Nanobody mutations at the surface of an HMA domain

The binder covers a mostly helical surface, edged by loops, on an HMA domain-containing protein from Mycoplasmatota. This patch mixes nonpolar side chains with polar and charged ones.

Target sequence: MDMEKHMSIKGITCAGCLNRIDQGLKALGVFKFDYDFVNHDALIFYDDEDTSIDEIIKTINDMGYEANSI

Starting nanobody sequence: QVQLVESGGGLVQAGGSLRLSCAASESISNFLFMGWFRQAPGPEREFVATILIISGSPYYRNSVKGRFTISRDNAKNTVYLQMNNMKPEDTAVYYCAALPDSDYSSSDDYWYWGQGTQVTVSS

The two are predicted to dock like this:
């Protein structure tokens, strides 16, 4: 089932950081990532057959950013 | 131009085990992710397991958690997939894949892919 979830992400300082996160999240079956620079939050679109919100948060944190559920 | 060579595929009975290997033509320390995707007839390739190279943290498709284990040997530039308690639904061509770690100045997909290895689980 396709899922849409909110999260906060800190540590994003440039467009390259967003592209790095976007490409890394495709490794987990995330098919869309929309980040809001004003509010420092994101919409994450994924298939729950491939991954979970907990795995996505873990991945972003392991990549050196700080992600939390909203 | 990175080359990825898979090995270890074959025929196994349900409940059995196989171990896949993927050797890279260069140091895997240059990758952000490396791992395995699979394709059964009809559907697109699906995520199976990947490893974040900098941390060594593994990630698994939910249906394989507890049954499959991804690991690596940096000295051999090789990633392994140990597949235990295999089921007929695991039947697919398994592809090794690697994502280089770059600044990604565009949104292009930069994944490298192996040629694939057939895994067949008989009931």
């Amino acid at each position: 089932m396709d899922m849409e979830k909110h999260m906060s992400i800190k540590g994003i300082t440039c467009a390259g950081c967003l592209n790095r996160i976007d490409q890394g999240l495709k490794a987990l079956g995330v098919f869309k990532f929309d980040y809001d620079f004003v509010n420092h939050d994101a919409l994450i679109f994924y298939d729950d057959e491939d991954t979970s919100i907990d795995e996505i948060i873990k991945t972003i944190n392991d990549m050196g950013y700080e992600a939390n559920s909203i | 131009q990175v080359q990825l060579v898979e090995s270890g595929g074959g025929l196994v009975q349900a409940g059995g085990s196989l171990r896949l290997s993927c050797a890279a033509s260069e140091s895997i320390s240059n990758f952000l992710f490396m791992g395995w995707f699979r394709q059964a007839p009809g559907p697109e390739r699906e995520f199976v397991a990947t490893i974040l190279i900098i941390s060594g943290s593994p990630y698994y498709r939910n249906s394989v958690k507890g049954r499959f284990t991804i690991s690596r040997d940096n000295a051999k530039n090789t990633v392994y997939l140990q597949m235990n308690n295999m089921k007929p639904e695991d039947t697919a061509v398994y592809y090794c894949a690697a994502l280089p770690d770059s600044d990604y100045s565009s949104s292009d997909d930069y994944w490298y892919w192996g040629q694939g290895t057939q895994v067949t689980v008989s009931s």

Numbering runs sequentially along each chain rather than by an antibody scheme. All structures here are models, so every effect on binding is a prediction. Mutations are always in the binder, and each mutant is compared with the baseline, the best design up to that point.

1. What do D103H and Y104S in CDR3 do together? Result: Predicted binding is much stronger, and this mutant becomes the baseline. Asp103 only grazes target Gly16, whereas His103 rests against target Arg20. Ser104 gives up the tyrosine's contacts with target Asn19, Arg20 and Gln23. Binder Trp111 gains a hydrogen bond to the Gln23 backbone, while binder Ser57 loses one to target Asp62. The loop may sit better, but neither mutation can be credited alone.

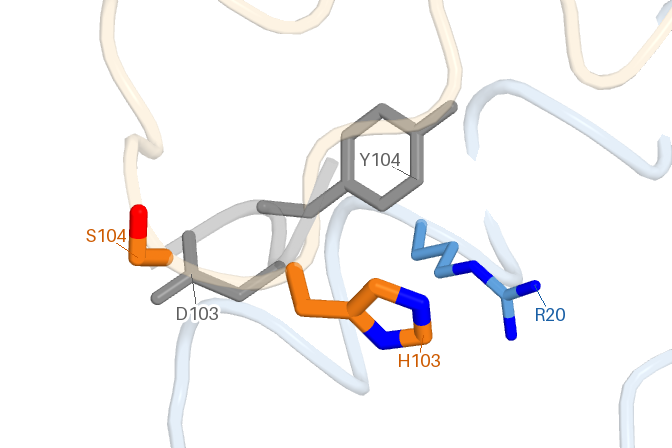
D103H and Y104S near target Arg20, with the old binder laid onto the new pose, old side chains gray, new ones orange and target residues blue. Only one of the repeated predictions is pictured each time, with dashes for its possible hydrogen bonds; a bond that most other predictions lack is treated as absent in the text.

2. How does S57V in CDR2 fare? Result: It is predicted to weaken binding greatly and is dropped. Ser57 hydrogen-bonds to target Lys58 in the baseline, but valine has no hydroxyl and only brushes Lys58 and Asp62. This charged spot probably prefers a polar neighbor.

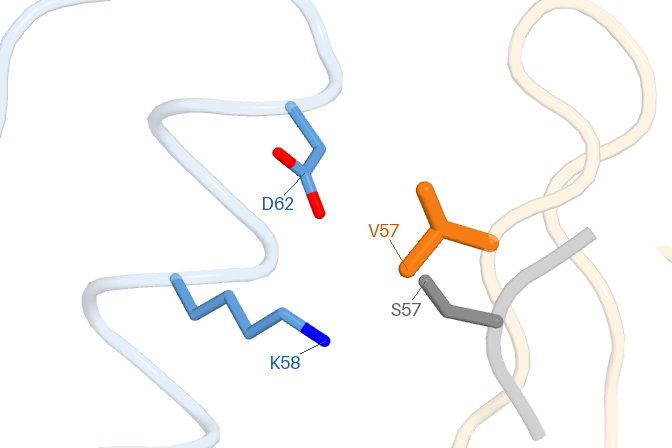
S57V beside target Lys58 and Asp62.

3. What follows from L52M and I54M in CDR2? Result: Predicted binding is far weaker, so the baseline stays. Met52 lies against target Asp62 as the leucine does, while Met54 loses the isoleucine's faint touch on it. So small a change in contacts does not explain the size of the loss.

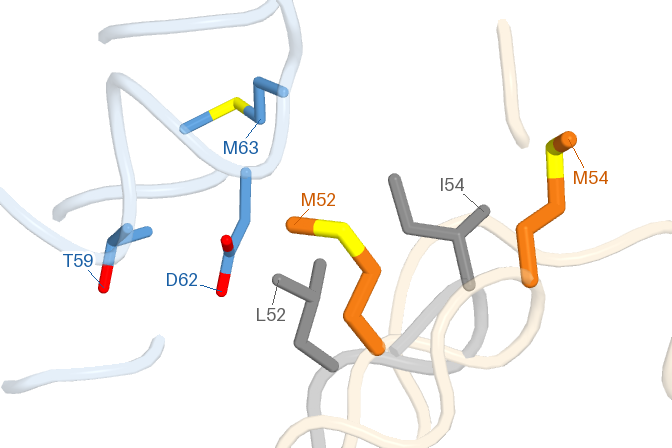
L52M and I54M with target Thr59, Asp62 and Met63.

4. What is the effect of H103L in CDR3? Result: The mutant is set aside, with much weaker predicted binding. Leucine keeps the histidine's contact with target Arg20 and adds Gly16. However, binder Phe33 loses target Thr59, and binder Phe47 loses target Gly29 and Asp50. The polar ring may help seat the whole nanobody in a way leucine cannot.

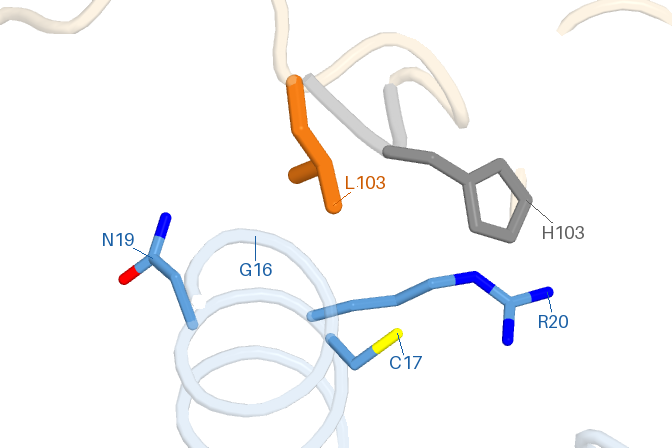
H103L with target Gly16, Cys17, Asn19 and Arg20, the old binder laid onto the new pose.

5. How do T50W and Y59W in CDR2 affect binding? Result: They are predicted to weaken it sharply and are not kept. In the baseline, Thr50 touches target Ala27 and hydrogen-bonds to its backbone, while Tyr59 meets target Leu28 and hydrogen-bonds to Thr59. The mutant has no reliably modeled placement. The tryptophans remove both hydroxyls and may crowd the helices.

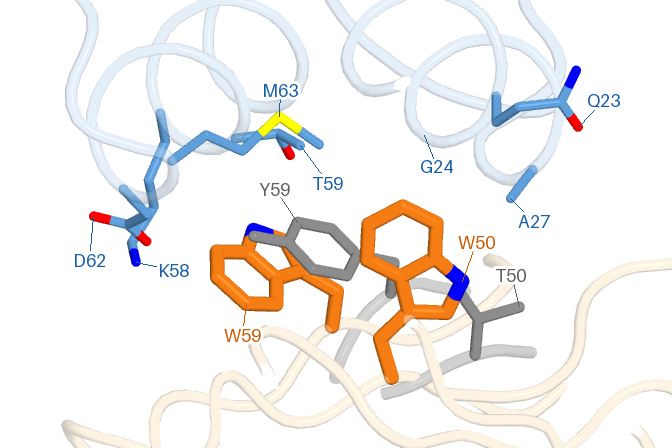
T50W and Y59W with target Gln23, Gly24, Ala27, Lys58, Thr59, Asp62 and Met63.

6. What does D109N in CDR3 do? Result: It is predicted to strengthen binding and joins the baseline. Asp109 hydrogen-bonds to target Asn19 through backbone and side chain, whereas Asn109 only skims Asn19 and Gln23. Binder His103 gains contact with target Cys14. Removing the charge may let the loop settle, though the local contacts do not explain the gain.

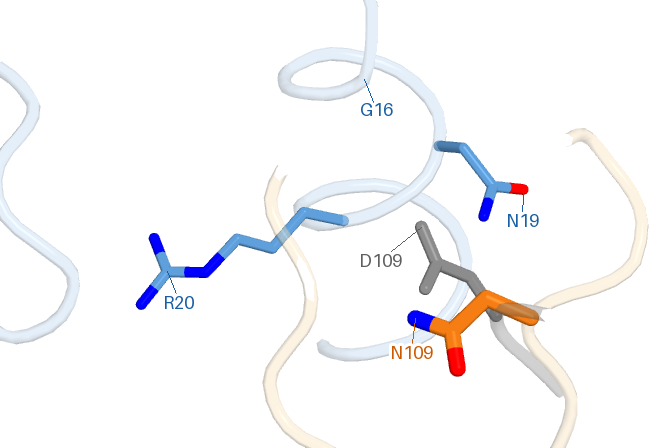
D109N near target Gly16, Asn19 and Arg20.

7. What happens with W111Q in CDR3? Result: Predicted binding is far weaker, and tryptophan stays. Trp111 lies across target Lys26 and Ala27 and hydrogen-bonds to the Gln23 backbone. With glutamine, the model finds no dependable arrangement. Glutamine can also donate a hydrogen bond, so the broad ring is probably what it fails to replace.

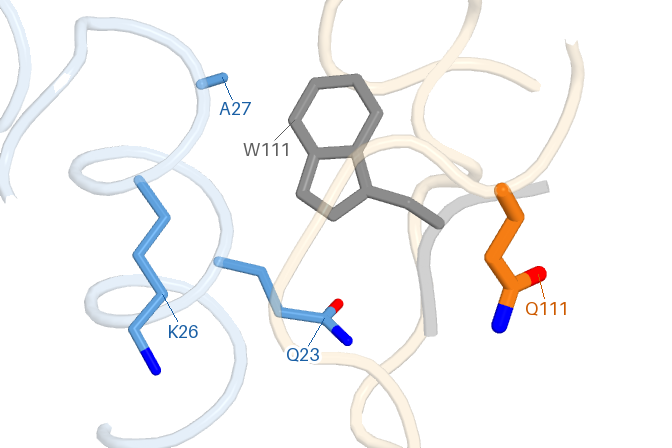
W111Q with target Gln23, Lys26 and Ala27.

8. How does F33V in CDR1 compare? Result: It is predicted to weaken binding and is discarded. Phe33 spans target Gly24, Ala27, Leu28 and Thr59, but valine reaches only Ala27. The binder moves, gaining contacts through its Leu32, Ile54 and Tyr59, while its framework Phe47 loses target Ala27, Leu28 and Gly29. Valine seems too short to fill this largely nonpolar site.

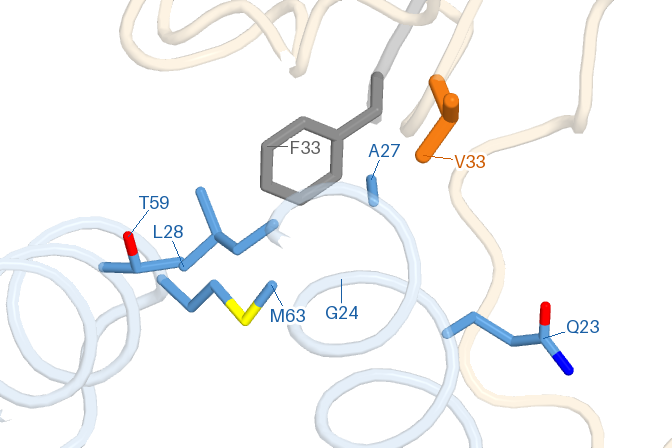
F33V with target Gln23, Gly24, Ala27, Leu28, Thr59 and Met63.

9. What about F33I in CDR1 with Y59K in CDR2? Result: Predicted binding is much weaker, leaving the baseline unchanged. The pair removes Phe33's ring from the nonpolar site, along with Tyr59's contact with target Leu28 and its hydrogen bonds to Thr59 and Asp62. The mutant's position is uncertain. Lost aromatic surface is a plausible cause, but either mutation could be responsible.

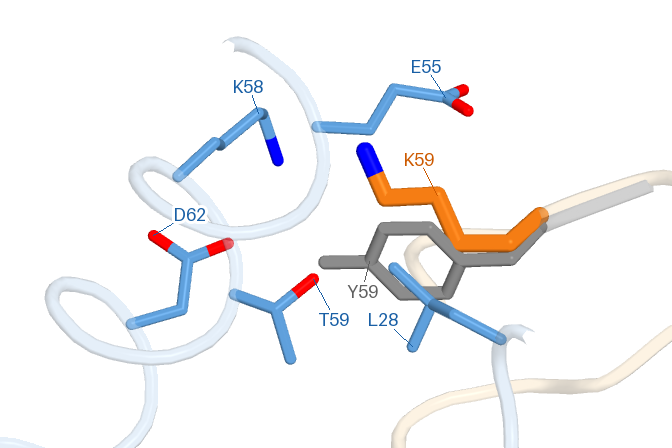
Y59K with target Leu28, Glu55, Lys58, Thr59 and Asp62, the mutant laid onto the earlier design's pose.

10. What comes of L32Y in CDR1 with S105H in CDR3? Result: The pair is predicted to weaken binding greatly and is dropped. In the baseline, Leu32 leans on target Arg20 and Ser105 on target Ala15. The mutant cannot be placed with confidence, perhaps because one or both rings need more room than is available.

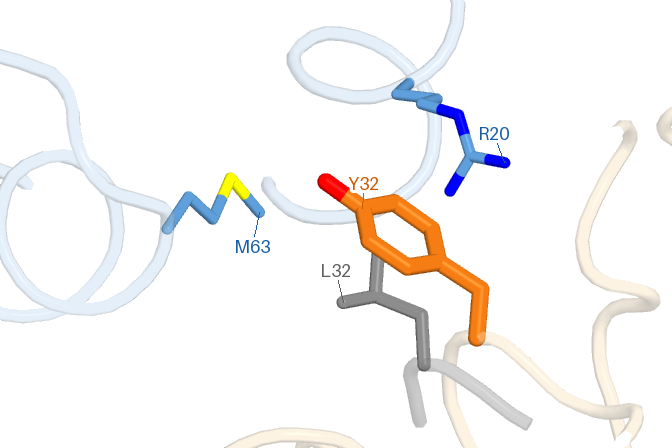
L32Y near target Arg20 and Met63.

11. How does F33V in CDR1 fare alongside N109L in CDR3? Result: Predicted binding is far weaker, and neither is kept. Val33 again retains only target Ala27, the binder moves, and its Phe47 loses target Ala27, Leu28 and Gly29. Leu109 grazes target Asn19 but loses the asparagine's light touch on Gln23. Since F33V alone costs less, leucine probably adds a penalty in these polar surroundings.

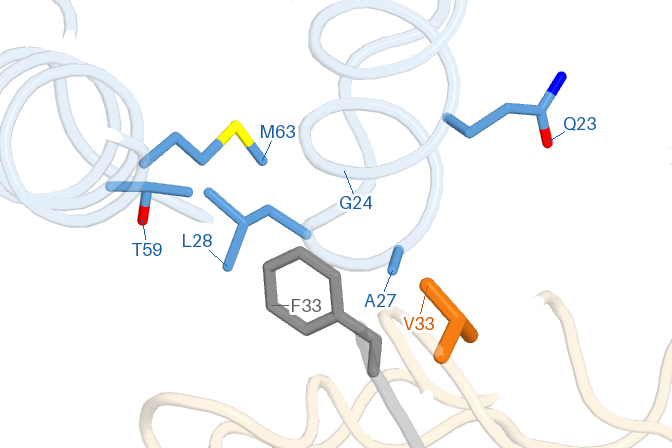
F33V among target Gln23, Gly24, Ala27, Leu28, Thr59 and Met63.

12. What do H103R and S106L in CDR3 do? Result: They are predicted to weaken binding, so the baseline holds. His103 touches target Cys14 and Arg20 and hydrogen-bonds to the latter. Arg103 still meets Arg20, but loses the bond and brings like charges together, a likely cost. Neither serine nor leucine at 106 has lasting target contact, and binder Trp111 loses target Lys26.

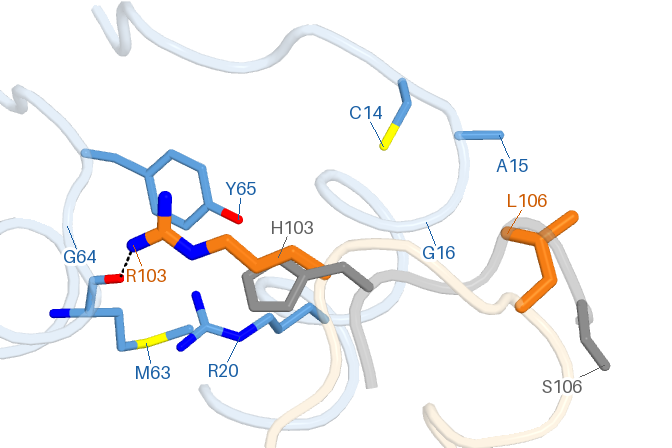
H103R and S106L with target Cys14, Ala15, Gly16, Arg20, Met63, Gly64 and Tyr65.

13. What is the outcome of P100A with H103L in CDR3? Result: Predicted binding is weaker, and both are left out. Position 100 makes no consistent target contact either way. Leu103 stays against target Arg20 but lacks the histidine's hydrogen bond and its Cys14 contact. Binder Trp111 switches its hydrogen bond from the backbone of target Gln23 to the side chain. This fits a preference for histidine, though losing proline may also loosen the loop.

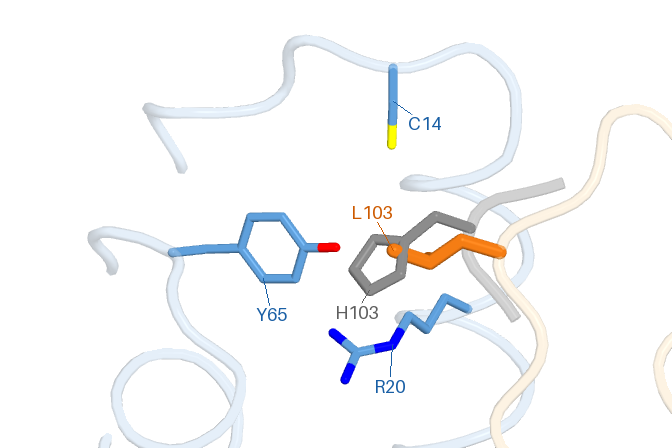
H103L near target Cys14, Arg20 and Tyr65.

14. How do L99Y and N109D in CDR3 perform? Result: Predicted binding is much weaker, and the baseline remains. Before the change, Leu99 rests on target Gln23 and Asn109 lightly touches Asn19 and Gln23. Afterward, no trustworthy placement emerges. N109D undoes an earlier gain, and tyrosine may also be too large beside the helix.

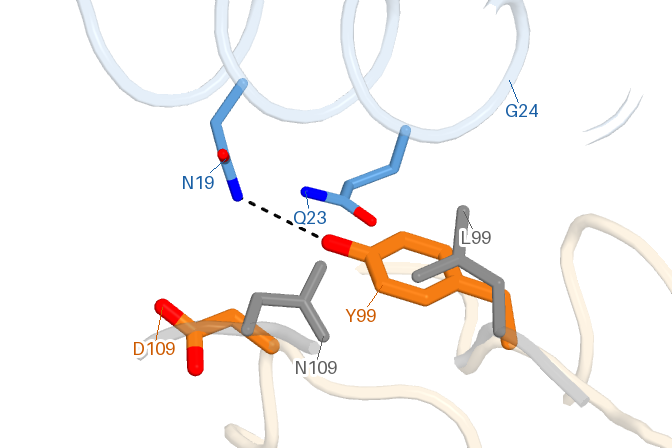
L99Y and N109D with target Asn19, Gln23 and Gly24.

15. What do S55N in CDR2 and Y110R in CDR3 do? Result: They are predicted to strengthen binding, and both enter the baseline. Position 55 only brushes target Asp62 before and after, as position 110 does target Gln23. Arginine may complement the target's overall negative charge, but the contacts neither explain the gain nor single out one mutation.

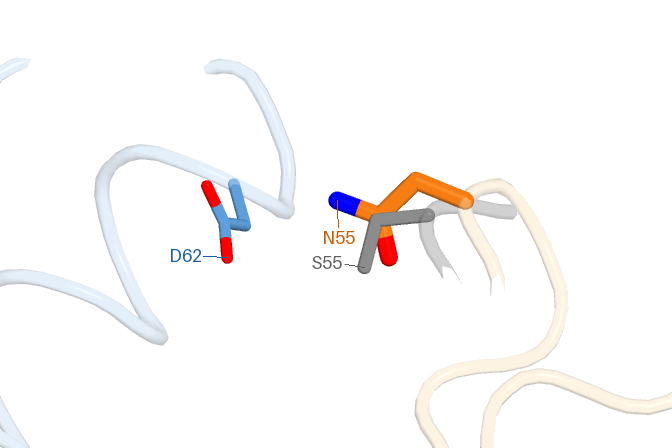
S55N beside target Asp62.

16. What happens with S105L and W111A in CDR3? Result: The pair is rejected, as predicted binding is far weaker. Leu105 meets target Ala15 more fully than serine does, but Ala111 loses the tryptophan's hold on target Gln23, Lys26 and Ala27. Binder Phe47 and Thr50 also lose Ala27, while binder Phe37, Ser57 and His103 gain contacts. Given W111Q, the missing ring is the likelier cause.

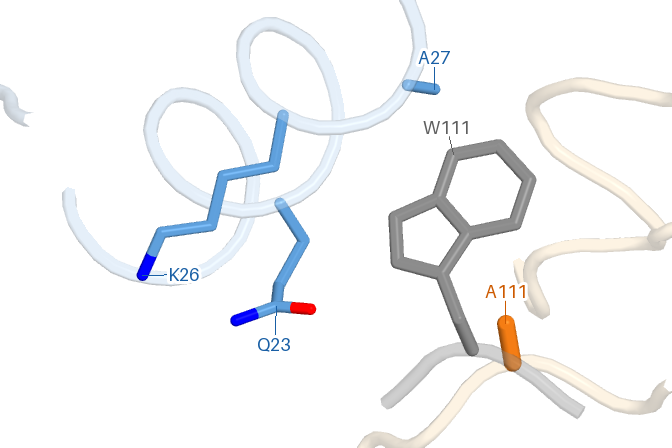
W111A with target Gln23, Lys26 and Ala27.

17. How does D101G in CDR3 fare? Result: It is predicted to weaken binding severely, so aspartate stays. Asp101 forms a salt bridge with target Arg20, and with glycine the model cannot settle on a placement. Losing the charge pair probably frees an anchor, and glycine may also make the loop more flexible.

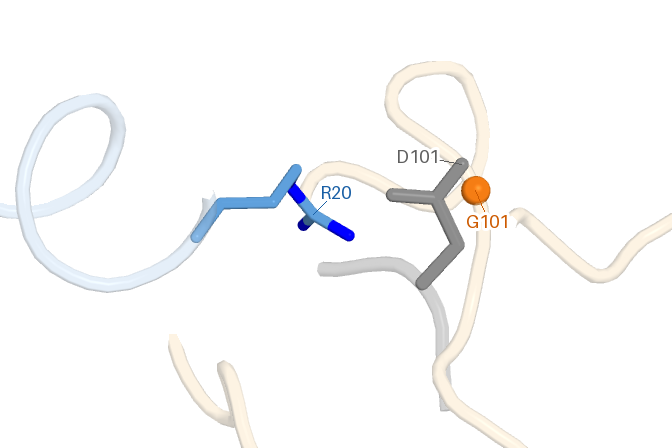
D101G near target Arg20.

The best design overall is mutant 15, carrying S55N, D103H, Y104S, D109N and Y110R. Its interface is confidently modeled, and its predicted binding is much stronger than that of the starting nanobody.

Final sequence: QVQLVESGGGLVQAGGSLRLSCAASESISNFLFMGWFRQAPGPEREFVATILIINGSPYYRNSVKGRFTISRDNAKNTVYLQMNNMKPEDTAVYYCAALPDSHSSSSDNRWYWGQGTQVTVSS

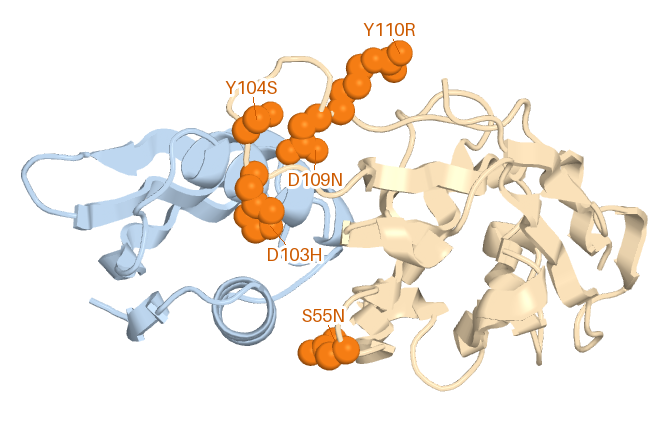
The whole final complex, with the target pale blue, the binder pale orange and side chains that differ from the start as orange spheres.

What does this target want from a binder? The predictions favor large aromatic side chains around target Ala27: binder Phe33 over the nonpolar site, and Trp111 across Lys26 and Ala27, hydrogen-bonded to the Gln23 backbone. At target Arg20 they favor an acid at binder position 101 and histidine at 103. They also prefer serine to valine at binder 57, and neutral, polar asparagine at 109.

Binder Leu32, Thr50, Leu52, Tyr59 and Leu99 support the interface, though each is mutated only in a pair. Framework Phe47, Arg61 and Asn62 meet the target around Leu28 and Asp48 to Asp50, but go untested. The predictions argue against shrinking Phe33 or Trp111, removing the salt bridge to Arg20, or putting leucine at 103. More tentatively, they discourage positive charge beside Arg20 and extra bulk at binder positions 32, 50, 59 and 99.